Designing a nanobody against a bacterial DUF6881 domain-containing protein

Target, the DUF6881 domain-containing protein: MMYIQVKWIHSLSSEPVVMYSEIDQSGWEIRKVEVYADGRMGFASSSESKGGSGLSREPLPSIAEIAADPQFEPAEINQIDFERVWSKAHG

Starting nanobody, numbered sequentially along the chain: QVQLQESGGGSVQAGGSLTLSCAASGYTSTLSRTGWFRQAPGKENEGVAAISRISGSTTYADSVKGRFTISRDNAKDTVYLRMNSLKPEDTAIYYCASELPLVSRTGSYYYWGQGTQVTVSS

In silico complex, binder last:
């Protein structure tokens, strides 16, 4: 499993500003958390979703592919950081 | 950023054929699915066809199955819609759109082209 955080630089109030993804070895998103500028959170997995969030229907691009677009700032994170955000989104 | 530009629209008689192109430019490596949508005057926007950037898998609206074919040339970042056996009810503005998988919501397309007119006369 790989865990990423992507900051998304934009001024749209209807779109998340940070996305967290748990990604399998084939590049498929298994869990997602989306954080909005006002602190609202959405989440998704194969069994649940909230806040309008959904799992990608395609493998995610690599960190290098994401970083090529300057509106995105991707970073690899560890599982502990992801679980913390996942728990916070549920809480 | 990504820009999408449609081309290939025009006027044809019923039974005719047209091929639309959707050229993507910019940071296209972040895209996952590209679809064609159409909007006739006074009607809601409807999905026509879509293709995966990765797998090449396709989907079609029932109204166009067997007549329209979506395809992709990844080397050119271009998606095509070949439309055969055109009917007057196919008259619409056709839009291409692409998903951004990092923020995918069910059925959500983030980038949209400006549209190209297709007119089919009887």
């Amino acid at each position: 499993m790989m865990y990423i955080q992507v900051k998304w630089i934009h001024s749209l109030s209807s779109e998340p500003v940070v996305m967290y993804s748990e990604i399998d070895q084939s590049g498929w998103e298994i869990r997602k958390v989306e954080v909005y500028a006002d602190g609202r959170m959405g989440f998704a997995s194969s069994s649940e979703s909230k806040g309008g969030s959904g799992l990608s229907r395609e493998p995610l691009p690599s960190i290098a592919e994401i970083a090529a677009d300057p509106q995105f700032e991707p970073a690899e994170i560890n599982q502990i950081d992801f679980e913390r955000v996942w728990s916070k989104a549920h809480g | 950023q990504v820009q999408l530009q449609e081309s290939g629209g025009g006027s044809v008689q019923a039974g005719g054929s047209l091929t639309l192109s959707c050229a993507a430019s910019g940071y296209t490596s972040t895209l996952s699915r590209t679809g064609w949508f159409r909007q006739a005057p006074g009607k809601e926007n409807e999905g026509v066809a879509a293709i995966s950037r990765i797998s090449g898998s396709t989907t079609y609206a029932d109204s166009v199955k067997g007549r329209f074919t979506i395809s992709r040339d990844n080397a050119k970042d271009t998606v095509y819609l070949r439309m055969n056996s055109l009917k007057p009810e196919d008259t619409a503005i056709y839009y291409c759109a692409s998903e951004l998988p990092l923020v995918s919501r069910t059925g959500s397309y983030y980038y949209w082209g400006q549209g190209t007119q297709v007119t089919v006369s009887s």

All structures and binding outcomes here are computed predictions; none has been measured.

Step 1. Our calculations indicate that S to T at position 32, L to E at 102 and Y to H at 110 together strongly disfavor complex formation. The variant cannot be placed reliably, so we have only the old contacts. Binder S32 lies against target E58, L102 against target I66 and F72, and Y110 against target W8 and L12. A carboxylate in the greasy site of L102 is the likeliest problem.

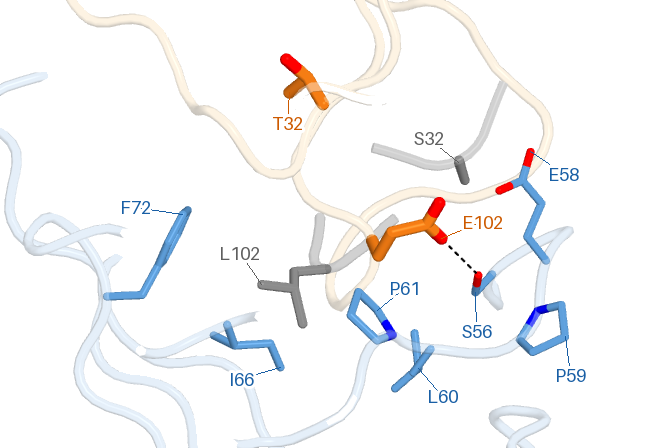
L to E at 102 and S to T at 32 near target E58, I66 and F72, with old side chains gray, new ones orange and target residues blue. Only one of the repeated predictions is pictured each time, with dashes for its possible hydrogen bonds; the text goes by what most predictions agree on, which may be fewer bonds.

Step 2. The starting binder takes S to D at position 52, P to K at 101 and L to A at 102. The predicted result is severely impaired binding, again without a dependable pose. Binder S52 donates a hydrogen bond to target E58, which aspartate would probably repel, and alanine is likely too short to fill the space beside target I66 and F72.

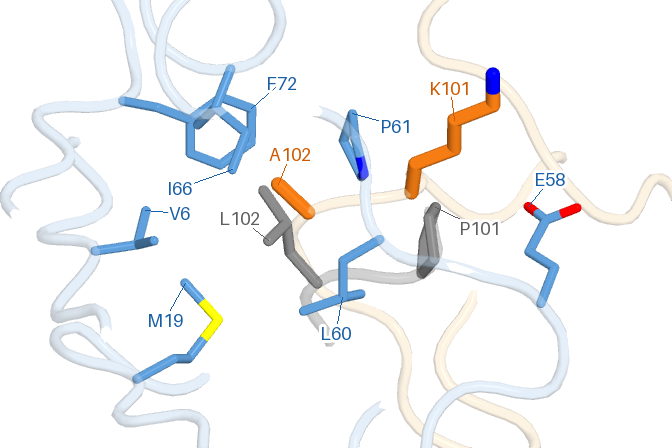
L to A at 102 and P to K at 101 near target L60, P61, I66 and F72.

Step 3. In this model, Y to L at position 27, P to K at 101 and Y to P at 111 leave the binder worse at binding. In CDR1, Y27 covers target A68, D69 and P70, whereas leucine reaches only A68. Binder P111 loses the tyrosine's hydrogen bond to target Q71, and binder R33 its salt bridge to target E58. These losses seem to outweigh the gains, including a backbone hydrogen bond from K101 to target S56.

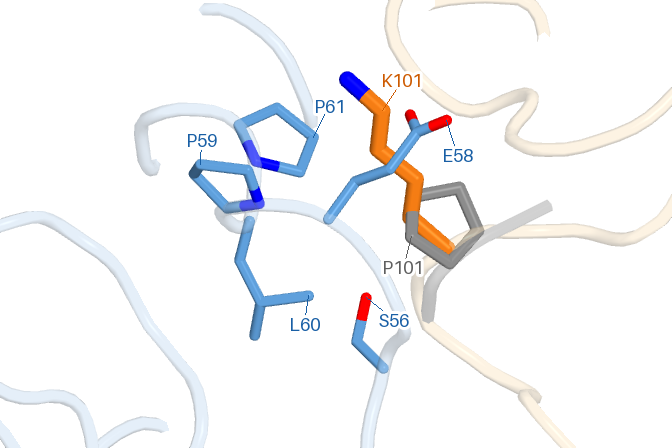
P to K at 101 near target S56, L60 and P61.

Step 4. Applied to the starting design, Y to H at position 27, S to D at 29 and S to T at 32 are predicted to disfavor binding. H27 keeps the tyrosine's contacts and hydrogen-bonds to the backbone of target A68, while T32 still meets target E58. The suspect is binder D29, which brings a negative charge close to target E65.

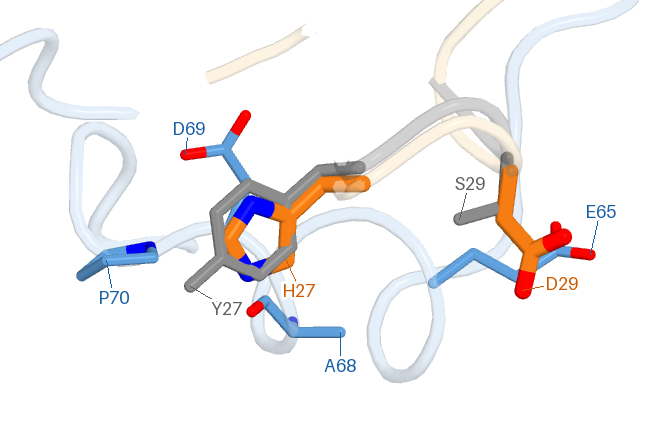
Y to H at 27 and S to D at 29 near target E65, A68, D69 and P70.

Step 5. The calculations suggest that T to S at position 30, I to E at 54 and L to P at 102 strongly disfavor the complex. No trustworthy pose emerges. Binder I54 grazes target E58, an uninviting neighbor for another glutamate. Proline at 102 gives up the leucine's reach and may also distort CDR3.

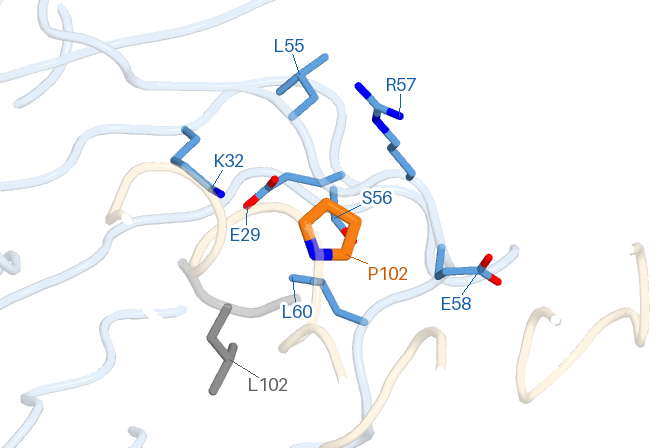
L to P at 102, with the variant laid onto the earlier design's pose, near target K32, S56 and L60.

Step 6. We change Y to F at position 27, S to N at 52 and R to L at 105, and predicted binding is impaired. The pose is uncertain, but leucine cannot reproduce the salt bridge from binder R105 to target E15 or its hydrogen bond to target Y36. Asparagine may also meet target E58 less neatly than S52 does.

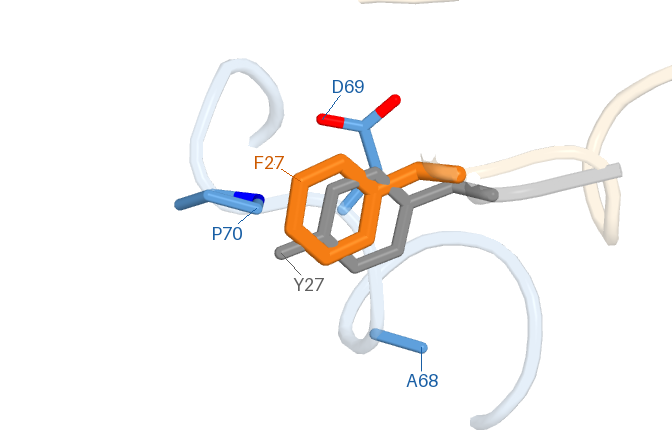
Y to F at 27 near target A68, D69 and P70.

Step 7. With S to Y at position 32, L to Y at 100 and R to K at 105, the modelled binder appears worse at binding. There is no reliable complex to inspect. Tyrosine may be too bulky where binder S32 meets target E58, or where L100 meets target W8 and F72. Lysine keeps the charge of R105 but offers less reach.

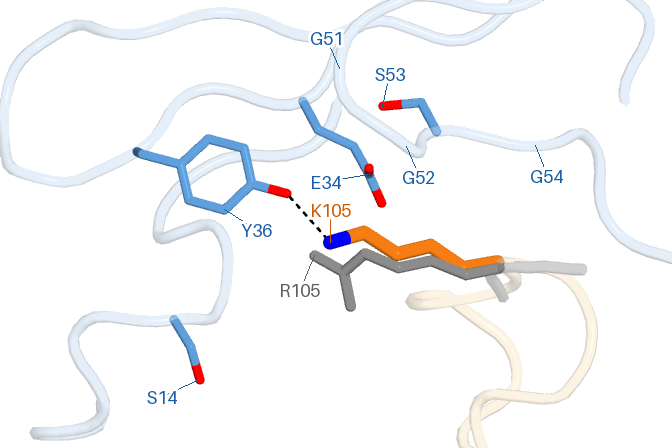
R to K at 105 near target S14, E34, Y36 and G52.

Step 8. Applied to the starting design, Y to K at position 27, S to Y at 29 and G to E at 107 are expected to disfavor binding strongly. The pose is again unresolved. Lysine removes the flat ring lying over target A68, D69 and P70, and Y29 may crowd target E65. Binder G107 only brushes target R57, so its part is unclear.

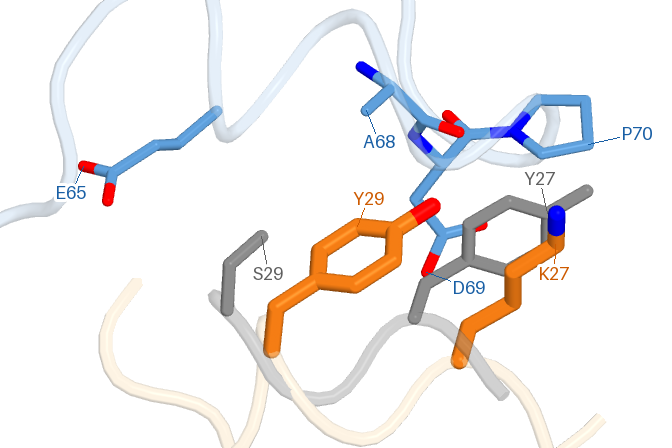
S to Y at 29 and Y to K at 27 near target E65, A68, D69 and P70.

Step 9. Our calculations indicate that P to V at position 101, S to T at 104 and Y to F at 110 favor complex formation. In CDR3, P101 and S104 make only glancing contact. V101, which unlike proline has an amide hydrogen, forms a backbone hydrogen bond to target S56 and rests against target L60 and P61. T104 pairs backbones with target G54 and meets target R57, while F110 keeps target W8 and L12 and adds E15. Binder R33 loses its salt bridge to target E58, but the backbones of binder R53 and I54 now bond to that residue. The β-branched pair plausibly steadies the loop, though no substitution is isolated. All three go forward in the best design so far.

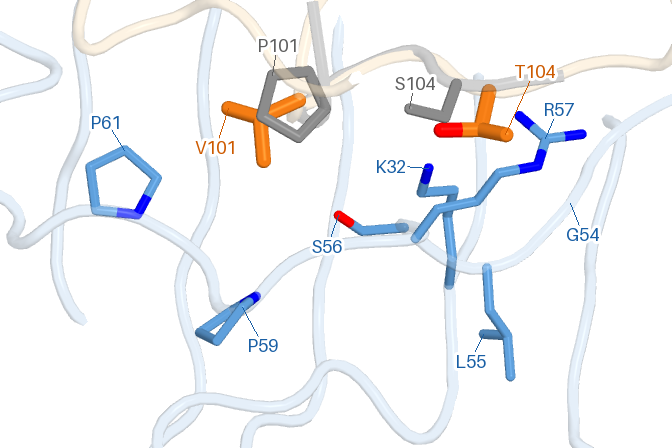
S to T at 104 and P to V at 101 near target G54, S56, R57 and P61.

Step 10. The binder is changed by I to R at position 54, V to L at 101 and T to S at 104. Predicted binding suffers. R54 hydrogen-bonds to the backbone of target P59 but forms no salt bridge with target E58. L101 loses the bond to target S56, and S104 the pairing with target G54, so even conservative changes seem able to loosen this loop.

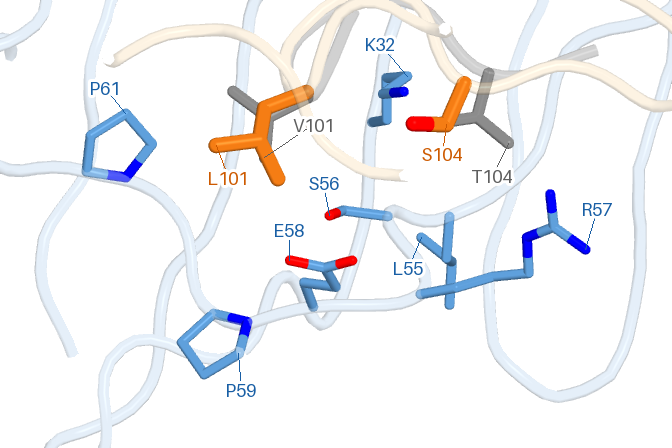
V to L at 101 and T to S at 104 near target S56, R57, E58 and P61.

Step 11. In the model, Y to W at position 27, S to L at 55 and L to F at 100 leave a poorer binder. F100 retains target W8 and F72, but neither W27 nor L55 holds a lasting contact. Binder S55 contributed little, so losing the tyrosine's hold on target A68, D69 and P70 is the likelier cost.

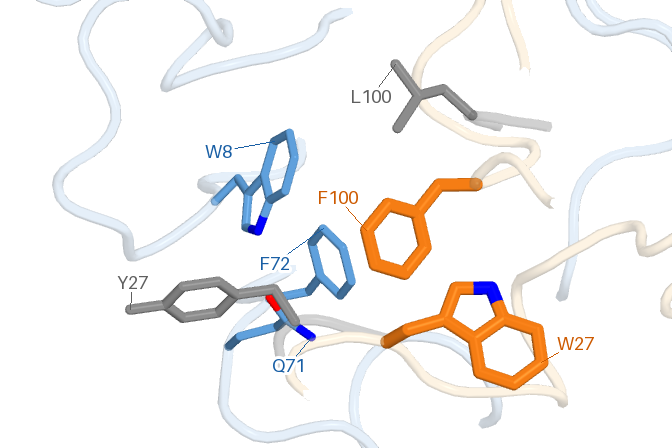
Y to W at 27 and L to F at 100, with the old binder laid onto the new pose, near target W8, Q71 and F72.

Step 12. Applied to the best design so far, S to Q at position 29, V to A at 101 and L to Y at 102 disfavor predicted binding. Binder L102 nestles among target M19, L60, I66 and F72, with a backbone hydrogen bond to target K32. Tyrosine reaches target I4 and V6 but gives up M19, F72 and that bond, while A101 loses target S56 and L60. Q29 meeting target E65 and the restored salt bridge from binder R33 evidently do not compensate.

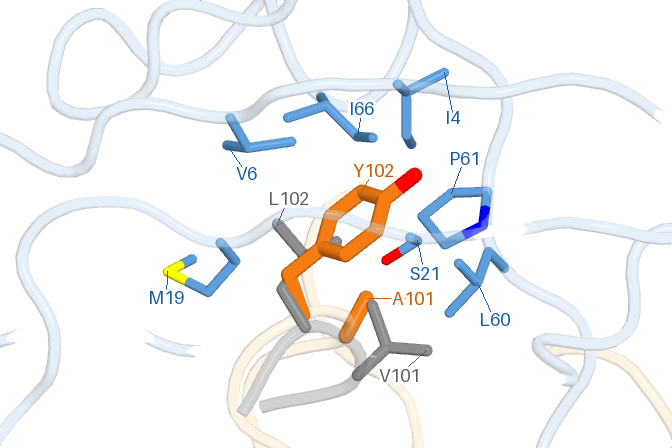
L to Y at 102 and V to A at 101 near target I4, V6, M19, L60 and I66.

Step 13. We calculate that V to G at position 103, T to S at 104 and R to G at 105 disfavor the complex. The glycines forfeit the valine's packing against target W8, P16 and M19 and the arginine's salt bridge to target E15. S104 leaves target G54 for E15 and E34, and G103 bonds to target K32. The new hydrogen bonds probably cannot repay the lost packing and added flexibility.

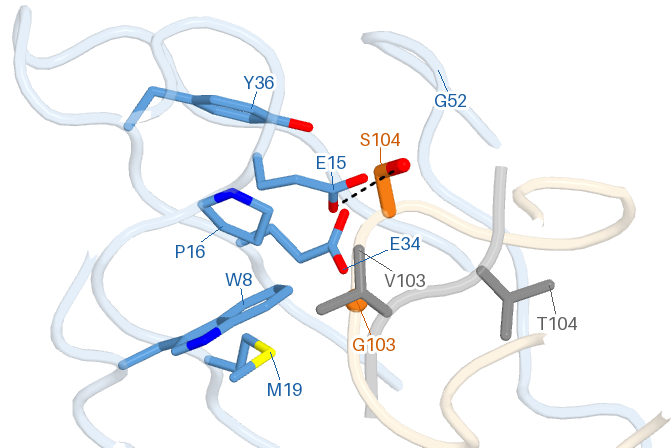
T to S at 104 and V to G at 103 near target W8, E15, M19 and E34.

Step 14. The binder receives T to L at position 30, I to S at 54 and L to H at 100. What follows is a predicted enhancement of binding. Binder T30 meets target F72, and the longer leucine extends to I66 and D69 as well. In CDR2, S54 keeps the backbone bond to target E58 and adds one from its hydroxyl. H100 retains target F72 but releases W8, and binder T104 gains hydrogen bonds to target K32 and G54. Fuller hydrophobic packing and a donor for the glutamate are plausible reasons, though the credit cannot be divided. This becomes the best design so far.

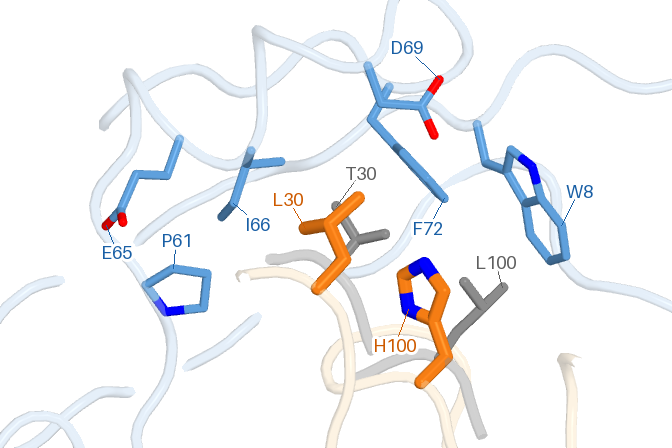
T to L at 30 and L to H at 100 near target W8, I66, D69 and F72.

Step 15. In this model, S to T at position 54, V to P at 101 and T to S at 104 leave the binder far worse at binding. T54 keeps its side-chain bond to target E58 but not the backbone one, and P101 loses the bond to target S56. S104 still bonds to target K32 and G54 but stops packing against L55 and S56. Binder L30 also leaves target I66 and F72, suggesting a wider shift.

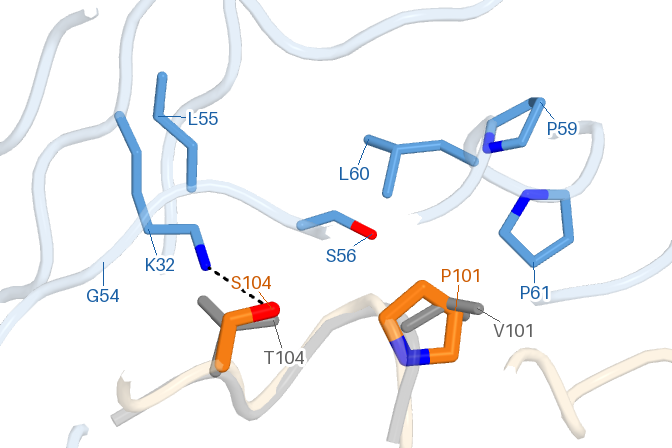
T to S at 104 and V to P at 101 near target K32, G54, S56 and P61.

Step 16. Applied to the best design so far, H to L at position 100, V to P at 101 and T to S at 104 are computed to disfavor binding. These restore the starting residues. L100 now only skims target F72, P101 trades target S56 for a backbone bond to K32, and S104 loses its own bond to K32. This supports keeping the newer CDR3 residues as a group.

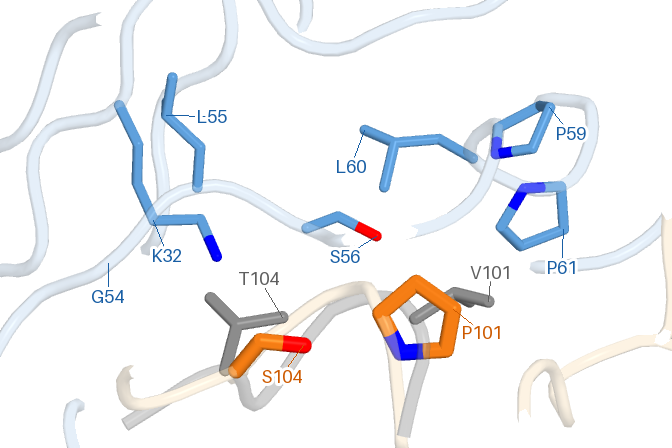
T to S at 104 and V to P at 101 near target K32, G54, L55 and S56.

Step 17. Our calculations indicate that V to M at position 101, L to V at 102 and T to W at 104 strongly disfavor complex formation. W104 spreads over target E29, K32, L55, S56 and L60 but loses the backbone pairing with G54. The shorter V102 gives up target M19 and L60, and M101 the bond to target S56. A broad contact apparently cannot replace a well-seated loop.

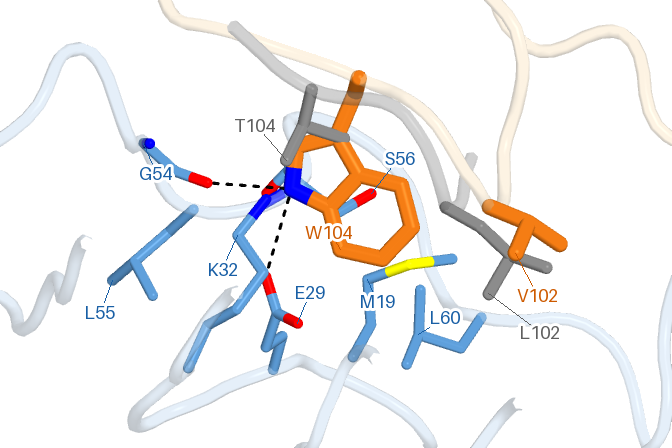
T to W at 104 and L to V at 102 near target M19, E29, K32, G54 and L60.

Step 18. We change L to F at position 30, L to W at 102 and R to K at 105, and predicted binding is greatly impaired. Both aromatics keep the leucines' packing partners and add more, but W102 loses the backbone bond to target K32, and binder H100 leaves target F72. K105 hydrogen-bonds to target S14 and Y36 but approaches the like-charged target R40. Crowding and repulsion may contribute, though the contacts do not fully explain so large a drop.

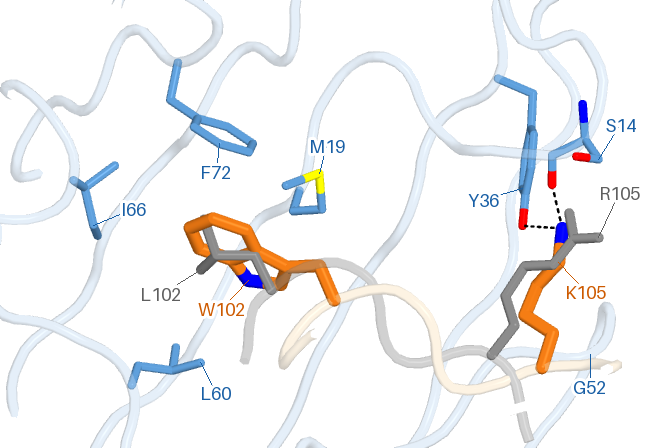
L to W at 102 and R to K at 105 near target S14, M19, Y36, I66 and F72.

The best design overall comes from step 14 and includes the substitutions of step 9. It is predicted to bind far better than the start, with moderate confidence in the modelled interface.

Final nanobody: QVQLQESGGGSVQAGGSLTLSCAASGYTSLLSRTGWFRQAPGKENEGVAAISRSSGSTTYADSVKGRFTISRDNAKDTVYLRMNSLKPEDTAIYYCASEHVLVTRTGSYFYWGQGTQVTVSS

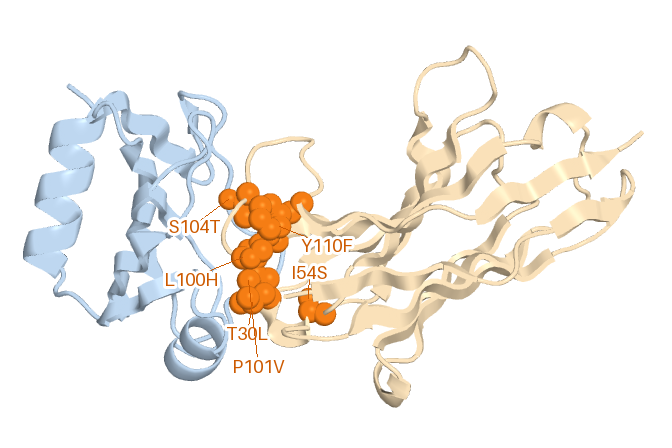
The final complex, with the target pale blue, the binder pale orange and side chains that differ from the start as orange spheres.

Although the substitutions always came in groups, the predictions favor a consistent picture. The target's hydrophobic surface of W8, M19, L60, I66 and F72 suits moderately sized nonpolar side chains: binder L102 at the center, supported by L30 and V103, with H100 and F110 alongside. Every variant replacing L102 fares worse, as does every one replacing Y27, whose ring covers target A68 to P70.

Along target G54 to P61, the predictions favor β-branched V101 and T104, which combine backbone hydrogen bonds with compact packing. Target E58 and E65 suit small hydroxyl donors, with binder S52 and S54 at E58 and S29 at E65. The salt bridge from binder R33 appears dispensable. The changes to avoid are acids beside those glutamates, a charge or a different size at 102, proline at 101, and glycines that strip side chains from CDR3.